# Editing a minibinder against the hydrogenase maturation peptidase HycI

A lone tryptophan, the only one in the target sequence, marked the site of interest on the bacterial hydrogenase maturation peptidase HycI. All structures and binding effects described here were computed, and none was tested experimentally.

Target sequence: MAYISKKEYCVGKTTLHKFVDCLSSNAVFIGVGNELSGDDGFGPRLIERVKPALSERAIDGGLAPENWTGPIIKLAPDTLIIADAVAFGGKAGEIRLLKPEDLESGFPSTHGPGLSSFIEYMRQSLPKIEIIILAVQPKRTGFGEPMSEAVERAIEEIIEAVRK

Starting binder, 84 residues: SIIDRYIEQFLRDNAGATHATPEQPRRIAAHAAEFAAFLKRLGGPVPEFNREHREAHRAFLRRVGDSESLLREFDRRIDAVLAA

Computed backbone of the complex, before any changes:
Amino acid sequence: MAYISKKEYCVGKTTLHKFVDCLSSNAVFIGVGNELSGDDGFGPRLIERVKPALSERAIDGGLAPENWTGPIIKLAPDTLIIADAVAFGGKAGEIRLLKPEDLESGFPSTHGPGLSSFIEYMRQSLPKIEIIILAVQPKRTGFGEPMSEAVERAIEEIIEAVRK
Amino acid sequence: SIIDRYIEQFLRDNAGATHATPEQPRRIAAHAAEFAAFLKRLGGPVPEFNREHREAHRAFLRRVGDSESLLREFDRRIDAVLAA
């Protein structure tokens, strides 16, 4: 992850190949978001789809990822991957791998300060852990709104990459 | 119903909890207030939601050992929605 350059966080197959490489090692995959609020359901929906393959290493953190720190620490992962909707200025449904520092530089996450606190706690608890954000650019996040077609397609692309 | 789906989401989100965190009361209350404002906009039953949300908290409160702070913060925020 330290290798990600400006070129590497352009959309495409390279992003998903890097994600799958991270996921294939000692990883925990946690989804954050509100499944009742349009594209903010990206994380939970993705976790639902991969749970059969990943079992306890796929966690639906919903709006309260901090409730799952104990289970994550017991699994002792080398990499924690957080799936989240992030308004990083891309096209709707665009997928990017971000570092926690990218969120601190002002990209709005729907979970801002709460996610930062969760990440800091995980780093203190597992000092060697690598933390990566699998981000999708949302189109809409209004409460009661359905997920956009663009984000649904992004989920399908990710699932296809996981299946190889 | 939409209230039932909200309650089920709350229970799922908190199923792994073994301890309350300092930010939980604020985040739970903010999310519940957002949902209550949504119900109010649609003419839906905010008092019924308030009663059902309190009932759903019981297992969570027993598991994490938090006294009643989440319910009090929730009530204050719901009262603000009703007053607006």
């Amino acid at each position: 992850m330290a290798y990600i350059s400006k070129k590497e966080y352009c959309v495409g197959k390279t992003t998903l190949h890097k994600f799958v490489d991270c996921l294939s090692s000692n990883a925990v995959f946690i989804g954050v978001g509100n499944e009742l609020s349009g594209d903010d359901g990206f994380g939970p929906r993705l976790i639902e789809r991969v749970k059969p393959a990943l079992s306890e290493r796929a966690i639906d953190g919903g709006l309260a990822p901090e409730n799952w720190t104990g289970p994550i620490i017991k699994l002792a992962p080398d990499t924690l991957i957080i799936a989240d909707a992030v308004a990083f200025g891309g096209k709707a449904g665009e997928i990017r791998l971000l570092k926690p520092e990218d969120l601190e530089s002002g990209f709005p996450s729907t979970h801002g300060p709460g996610l930062s606190s969760f990440i800091e706690y995980m780093r203190q608890s597992l000092p060697k852990i690598e933390i990566i954000i699998l981000a999708v650019q949302p189109k809409r996040t209004g409460f009661g709104e359905p997920m956009s077609e663009a984000v649904e397609r992004a989920i399908e692309e990710i699932i296809e990459a996981v299946r190889k | 119903s939409i209230i039932d789906r909200y309650i089920e989401q709350f229970l799922r989100d908190n199923a792994g909890a073994t301890h309350a965190t300092p930010e939980q009361p604020r985040r739970i209350a903010a999310h519940a207030a957002e949902f209550a404002a949504f119900l109010k906009r649609l003419g839906g039953p905010v008092p019924e939601f308030n009663r059902e949300h309190r009932e759903a908290h019981r297992a969570f409160l027993r598991r994490v050992g938090d006294s009643e702070s989440l319910l009090r913060e929730f009530d204050r925020r719901i009262d603000a929605v009703l007053a607006a």

The site comprised that tryptophan, Trp68, its helical neighbours Glu66 and Asn67, the strand residue Asp60, and loops bearing Leu36, Leu63 and Phe143. The starting binder had no reliable pose on the target. Each variant was made from the incumbent, the best design so far, and compared with it.

## Arginine 12 to leucine

Editing arginine 12 to leucine made the binder inferior to the incumbent in predicted binding. The first helix lost a positive charge, but neither design docked reliably, so contacts could not explain the result.

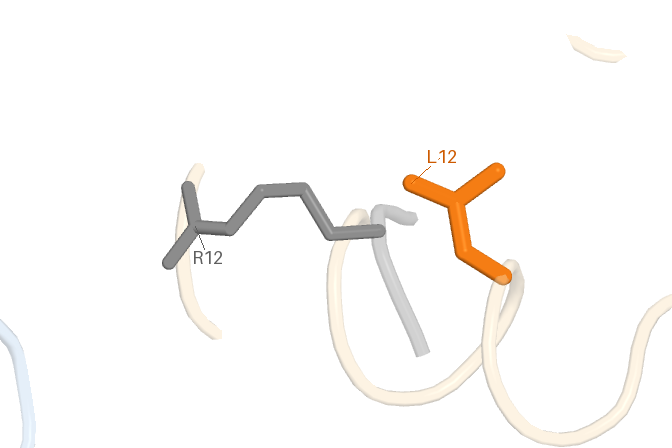
Arginine 12 to leucine, with the old binder laid onto the new pose, the old side chain gray and the new orange; target residues, blue in close-ups, are too distant to appear. In every panel, a dashed line is a polar contact in that particular model; the text counts only contacts that most of the models share.

## Aspartate 13 to tyrosine and arginine 27 to leucine

With aspartate 13 to tyrosine and arginine 27 to leucine, the binder underperformed the incumbent in modelled binding. The first and second helices each traded a charge for a hydrophobic group. The pose remained uncertain, and neither edit could be singled out.

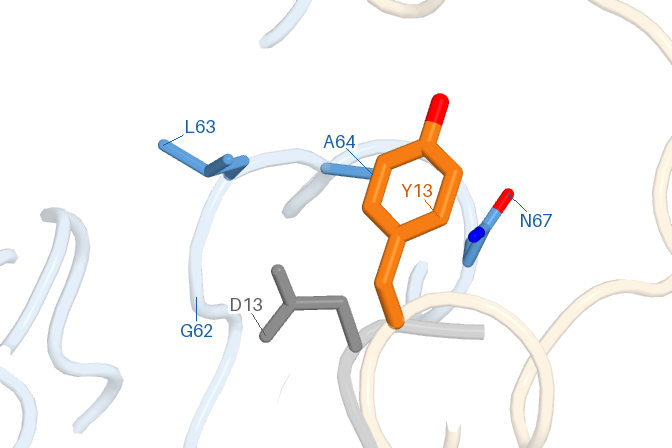
Aspartate 13 to tyrosine, with target Gly62, Leu63, Ala64 and Asn67.

## Glutamate 34 to glycine

Predicted binding after glutamate 34 to glycine was weaker. Glycine may have loosened the second helix, though there was still no dependable interface to inspect.

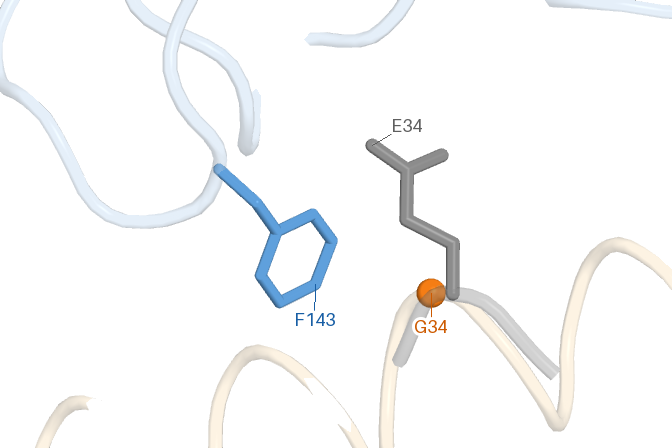
Glutamate 34 to glycine, with target Phe143.

## Glutamine 9 to methionine

The glutamine 9 to methionine variant was predicted to bind more strongly than the incumbent. A credible pose emerged, with Met9 on the first helix resting against the target's Asn34, Leu36 and Leu63. Its flexible, nonpolar side chain probably suited the leucines better than an amide did. Met9 was carried forward.

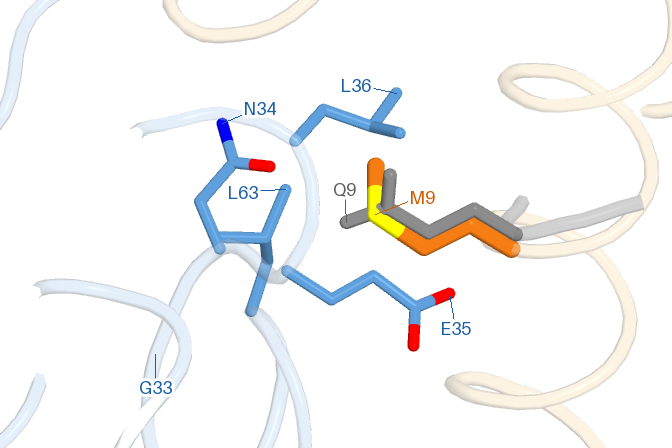
Glutamine 9 to methionine, with target Gly33, Asn34, Glu35, Leu36 and Leu63.

## Aspartate 13 to serine and histidine 57 to serine

Together, aspartate 13 to serine and histidine 57 to serine made the binder far superior in predicted binding. Asp13 had touched the target's Gly62 and hydrogen-bonded to the Leu63 backbone, but lay near the like charge of Asp60. Ser13 preserved those contacts without the charge, packed against Leu63 and formed a hydrogen bond from its backbone to Trp68. The binder's Ile2 also reached target Leu36.

Position 57, in the third helix, made no lasting target contact in either form. Relief of repulsion at position 13 was thus the likelier explanation, although no variant isolated it. Both serines were kept.

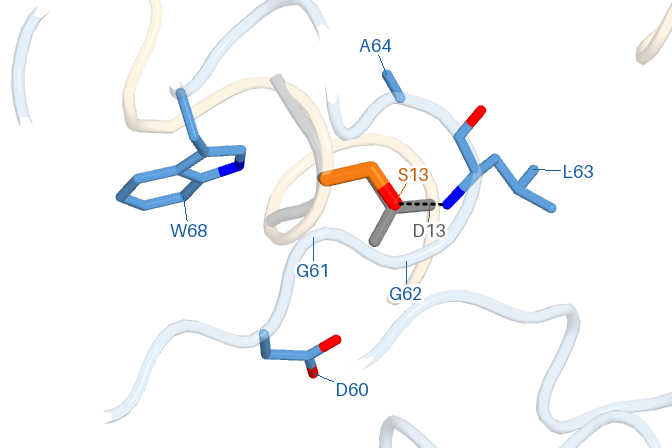
Aspartate 13 to serine, with target Asp60, Gly61, Gly62, Leu63, Ala64 and Trp68.

## Methionine 9 to glutamine

On returning methionine 9 to glutamine, the binder fell far short of the incumbent in modelled binding. Met9 had covered the target's Asn34, Glu35, Leu36 and Leu63. Gln9 still touched Asn34 and Leu63, and hydrogen-bonded to Asn34 and the Glu35 backbone, but left Leu36. The binder's Ile2 and Ser13 also lost their packing. New polar contacts apparently could not replace hydrophobic burial.

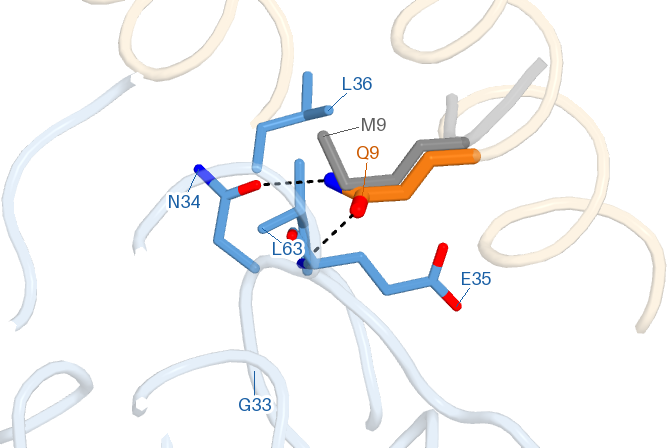
Methionine 9 to glutamine, with target Gly33, Asn34, Glu35, Leu36 and Leu63.

## Histidine 19 to threonine and arginine 27 to valine

Computed binding after histidine 19 to threonine and arginine 27 to valine was much weaker. Loop position 19 had no persistent target contact either way. Arg27, however, had lain against the target's Glu66, formed a salt bridge with it and hydrogen-bonded to the Leu63 backbone. Short, uncharged Val27 only grazed them, which plausibly accounted for the decline, though the edits were not separated.

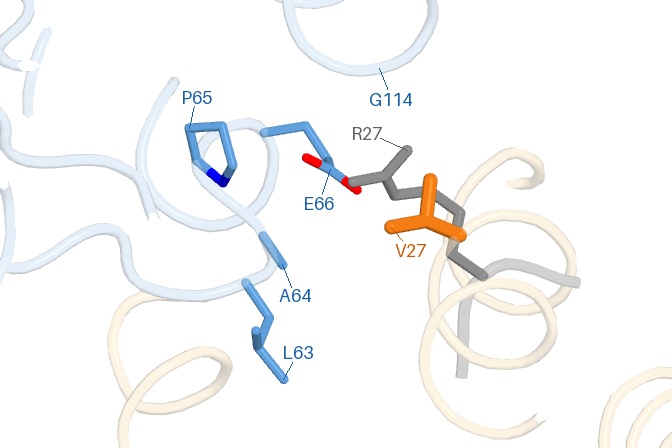
Arginine 27 to valine, with target Leu63, Ala64, Pro65, Glu66 and Gly114.

## Alanine 17 to proline

The alanine 17 to proline variant was expected to bind far less strongly than the incumbent. Ala17, in the loop after the first helix, had nestled against the target's Asn67 and shared a backbone-to-backbone hydrogen bond with it. With proline, the pose became unreliable. Proline lacks an amide hydrogen and restricts the backbone, and either property could have disrupted that pairing.

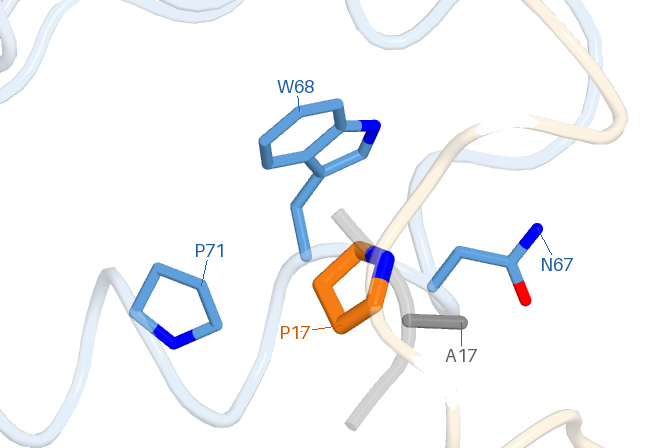
Alanine 17 to proline, with target Asn67, Trp68 and Pro71.

## Phenylalanine 35 to tryptophan

Editing phenylalanine 35 to tryptophan left the binder far inferior in predicted binding. Phe35, on the second helix, had rested on the target's Phe143, whereas the variant had no convincing pose. The larger ring may not have fitted, despite being aromatic too.

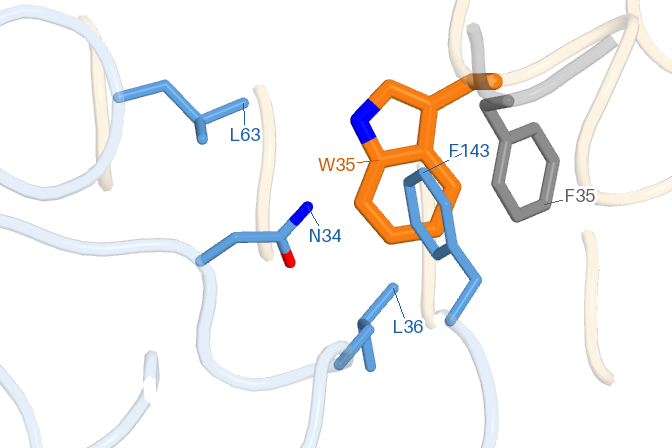
Phenylalanine 35 to tryptophan, laid onto the earlier pose, with target Asn34, Leu36, Leu63 and Phe143.

## Aspartate 66 to glycine

With aspartate 66 to glycine, the binder outperformed the incumbent in modelled binding. Neither residue at this binder loop position steadily touched the target, so contacts did not explain the gain. Glycine may have eased a turn. This variant became the incumbent.

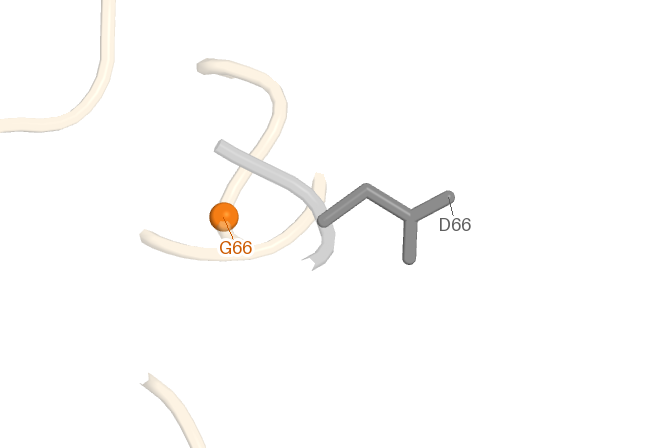
Aspartate 66 to glycine, with no target residue near enough to be drawn.

## Serine 13 to leucine

Predicted binding after serine 13 to leucine was much weaker. Ser13 had fitted against the target's Gly62 and Leu63, with hydrogen bonds to the Leu63 backbone and Trp68; with leucine, no trustworthy pose remained. The spot probably needed a small polar group, consistent with the earlier tyrosine variant, although that one carried another edit.

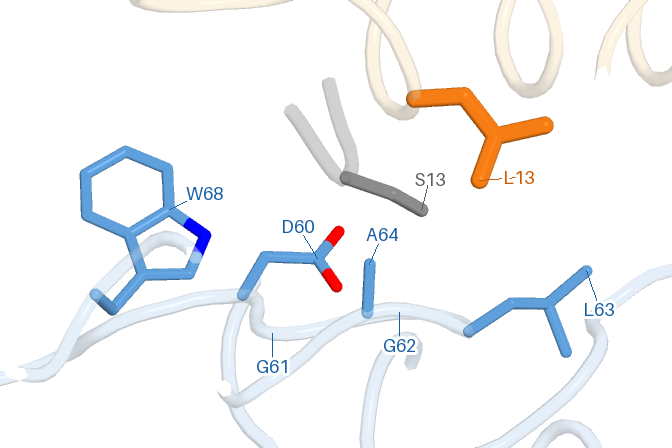
Serine 13 to leucine, with target Asp60, Gly61, Gly62, Leu63, Ala64 and Trp68.

## Asparagine 14 to serine and phenylalanine 35 to valine

The variant combining asparagine 14 to serine and phenylalanine 35 to valine was predicted to bind less strongly than the incumbent. Asn14 had hydrogen-bonded to the target's Asn67, which the shorter Ser14 merely brushed. Val35 retained contact with target Phe143, now joined by the binder's Ile2 and Glu34. The binder's Ser13 lost its hold on Leu63 and gained a backbone hydrogen bond to Asn67. The interface seemed to have shifted, and either edit could have been responsible.

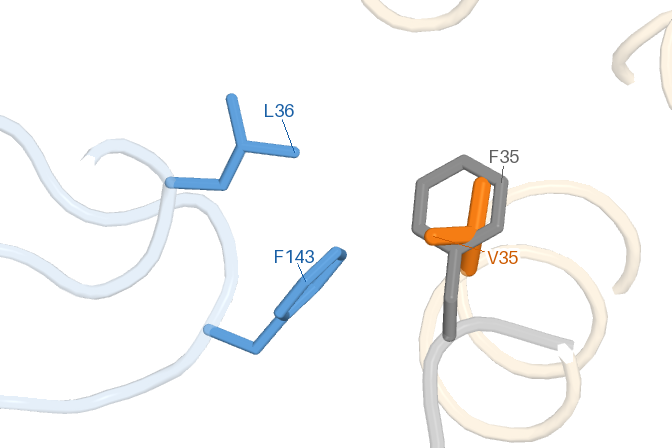
Phenylalanine 35 to valine, with target Leu36 and Phe143.

## Arginine 5 to tyrosine and methionine 9 to asparagine

Arginine 5 to tyrosine, paired with methionine 9 to asparagine, made the binder far inferior in computed binding. Arg5 and Met9, a helical turn apart, had both leaned on the target's Leu36, and the variant no longer docked reliably. An amide replacing Met9 echoed the glutamine result, but the rigid tyrosine may also have contributed.

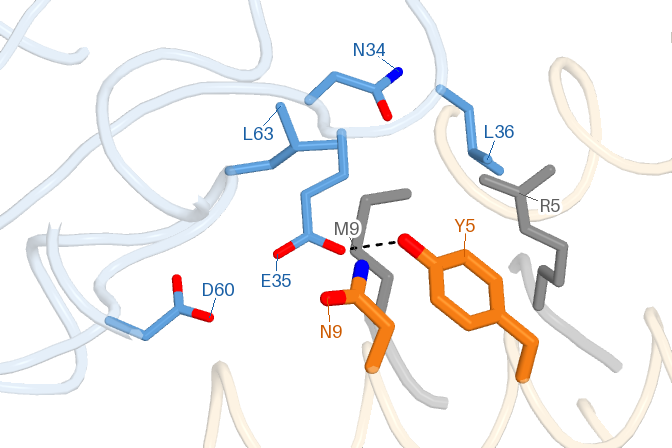
Methionine 9 to asparagine and arginine 5 to tyrosine, with target Asn34, Glu35, Leu36, Asp60 and Leu63.

## Glycine 16 to alanine and alanine 17 to glycine

With glycine 16 to alanine and alanine 17 to glycine, the binder greatly underperformed the incumbent in predicted binding. Gly16 had skimmed the target's Asn67, Trp68 and Pro71, while Ala17 paired with Asn67. The swap left the pose uncertain. A methyl group at 16 could have crowded or strained the loop, while glycine at 17 removed packing and added flexibility.

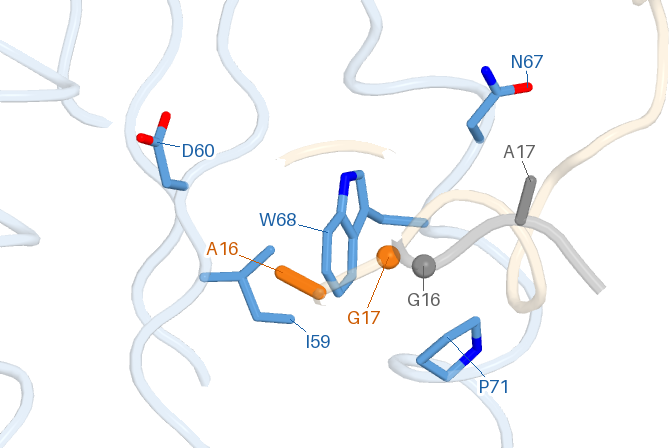
Glycine 16 to alanine and alanine 17 to glycine, laid onto the earlier pose, with target Ile59, Asp60, Asn67, Trp68 and Pro71.

## Arginine 12 to valine and glutamine 24 to tyrosine

Modelled binding after arginine 12 to valine and glutamine 24 to tyrosine was much weaker. Arg12 had formed salt bridges with the target's Glu35 and Asp60, and Gln24, on the second helix, had hydrogen-bonded to Asn67. The variant lacked a dependable pose. Valine, like the earlier leucine, could not pair with acids, a likely cost, though Tyr24's share was unknown.

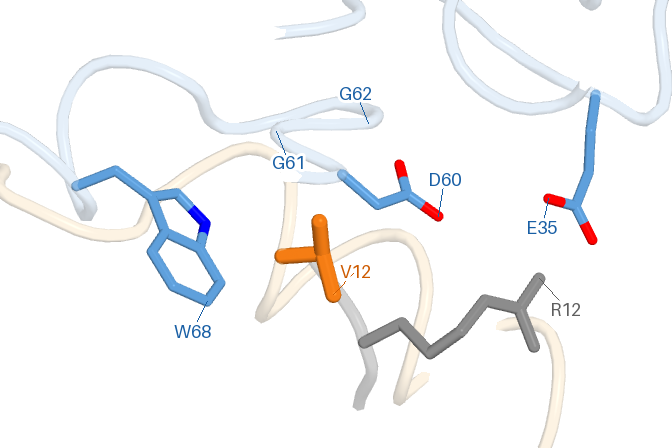
Arginine 12 to valine, laid onto the earlier pose, with target Glu35, Asp60, Gly61, Gly62 and Trp68.

## Isoleucine 2 to threonine

The isoleucine 2 to threonine variant was expected to bind far less strongly than the incumbent. Ile2 had only lightly touched the target's Leu36, yet the variant had no credible pose. So faint a contact did not explain so large a decline.

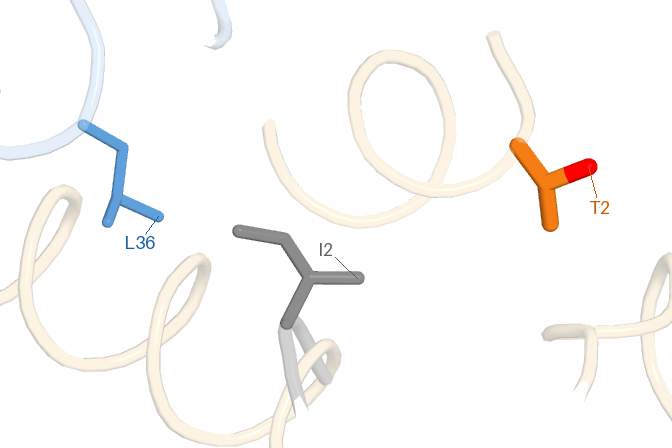
Isoleucine 2 to threonine, laid onto the earlier pose, with target Leu36.

## The resulting design

The best design carried Met9, Ser13, Ser57 and Gly66. It had a confidently modelled interface and far better predicted binding than the starting binder.

Final sequence: SIIDRYIEMFLRSNAGATHATPEQPRRIAAHAAEFAAFLKRLGGPVPEFNREHREASRAFLRRVGGSESLLREFDRRIDAVLAA

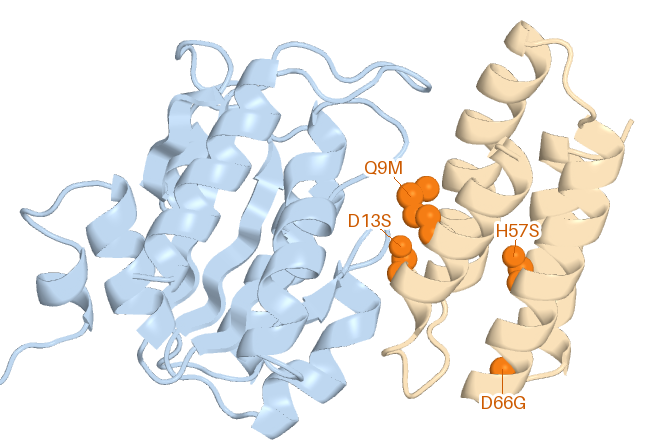
The final complex, with the target pale blue, the binder pale orange and side chains differing from the start as orange spheres.

## What HycI wanted from a binder

The predictions favored hydrophobic cover for the target's Leu36 and Leu63, supplied by the binder's Met9 with Tyr6 and Arg5 alongside. Binder Phe35 and Phe38 covered target Phe143, with phenylalanine preferred to tryptophan at 35.

Around that packing, they favored complementary polar groups: binder Arg12 facing target Glu35 and Asp60, and Arg27 facing Glu66. A small, neutral Ser13 and His31 hydrogen-bonded to the target's Leu63 backbone. Binder Asn14, Gln24 and the Gly16–Ala17 loop met target Asn67, while Ala15 lay against Trp68.

The models argued against amides at binder position 9, bulk or negative charge at 13, threonine at 2, reshaping the loop at 16 and 17, and hydrophobic replacements for Arg12 or Arg27. Advice drawn from paired edits remained the least certain.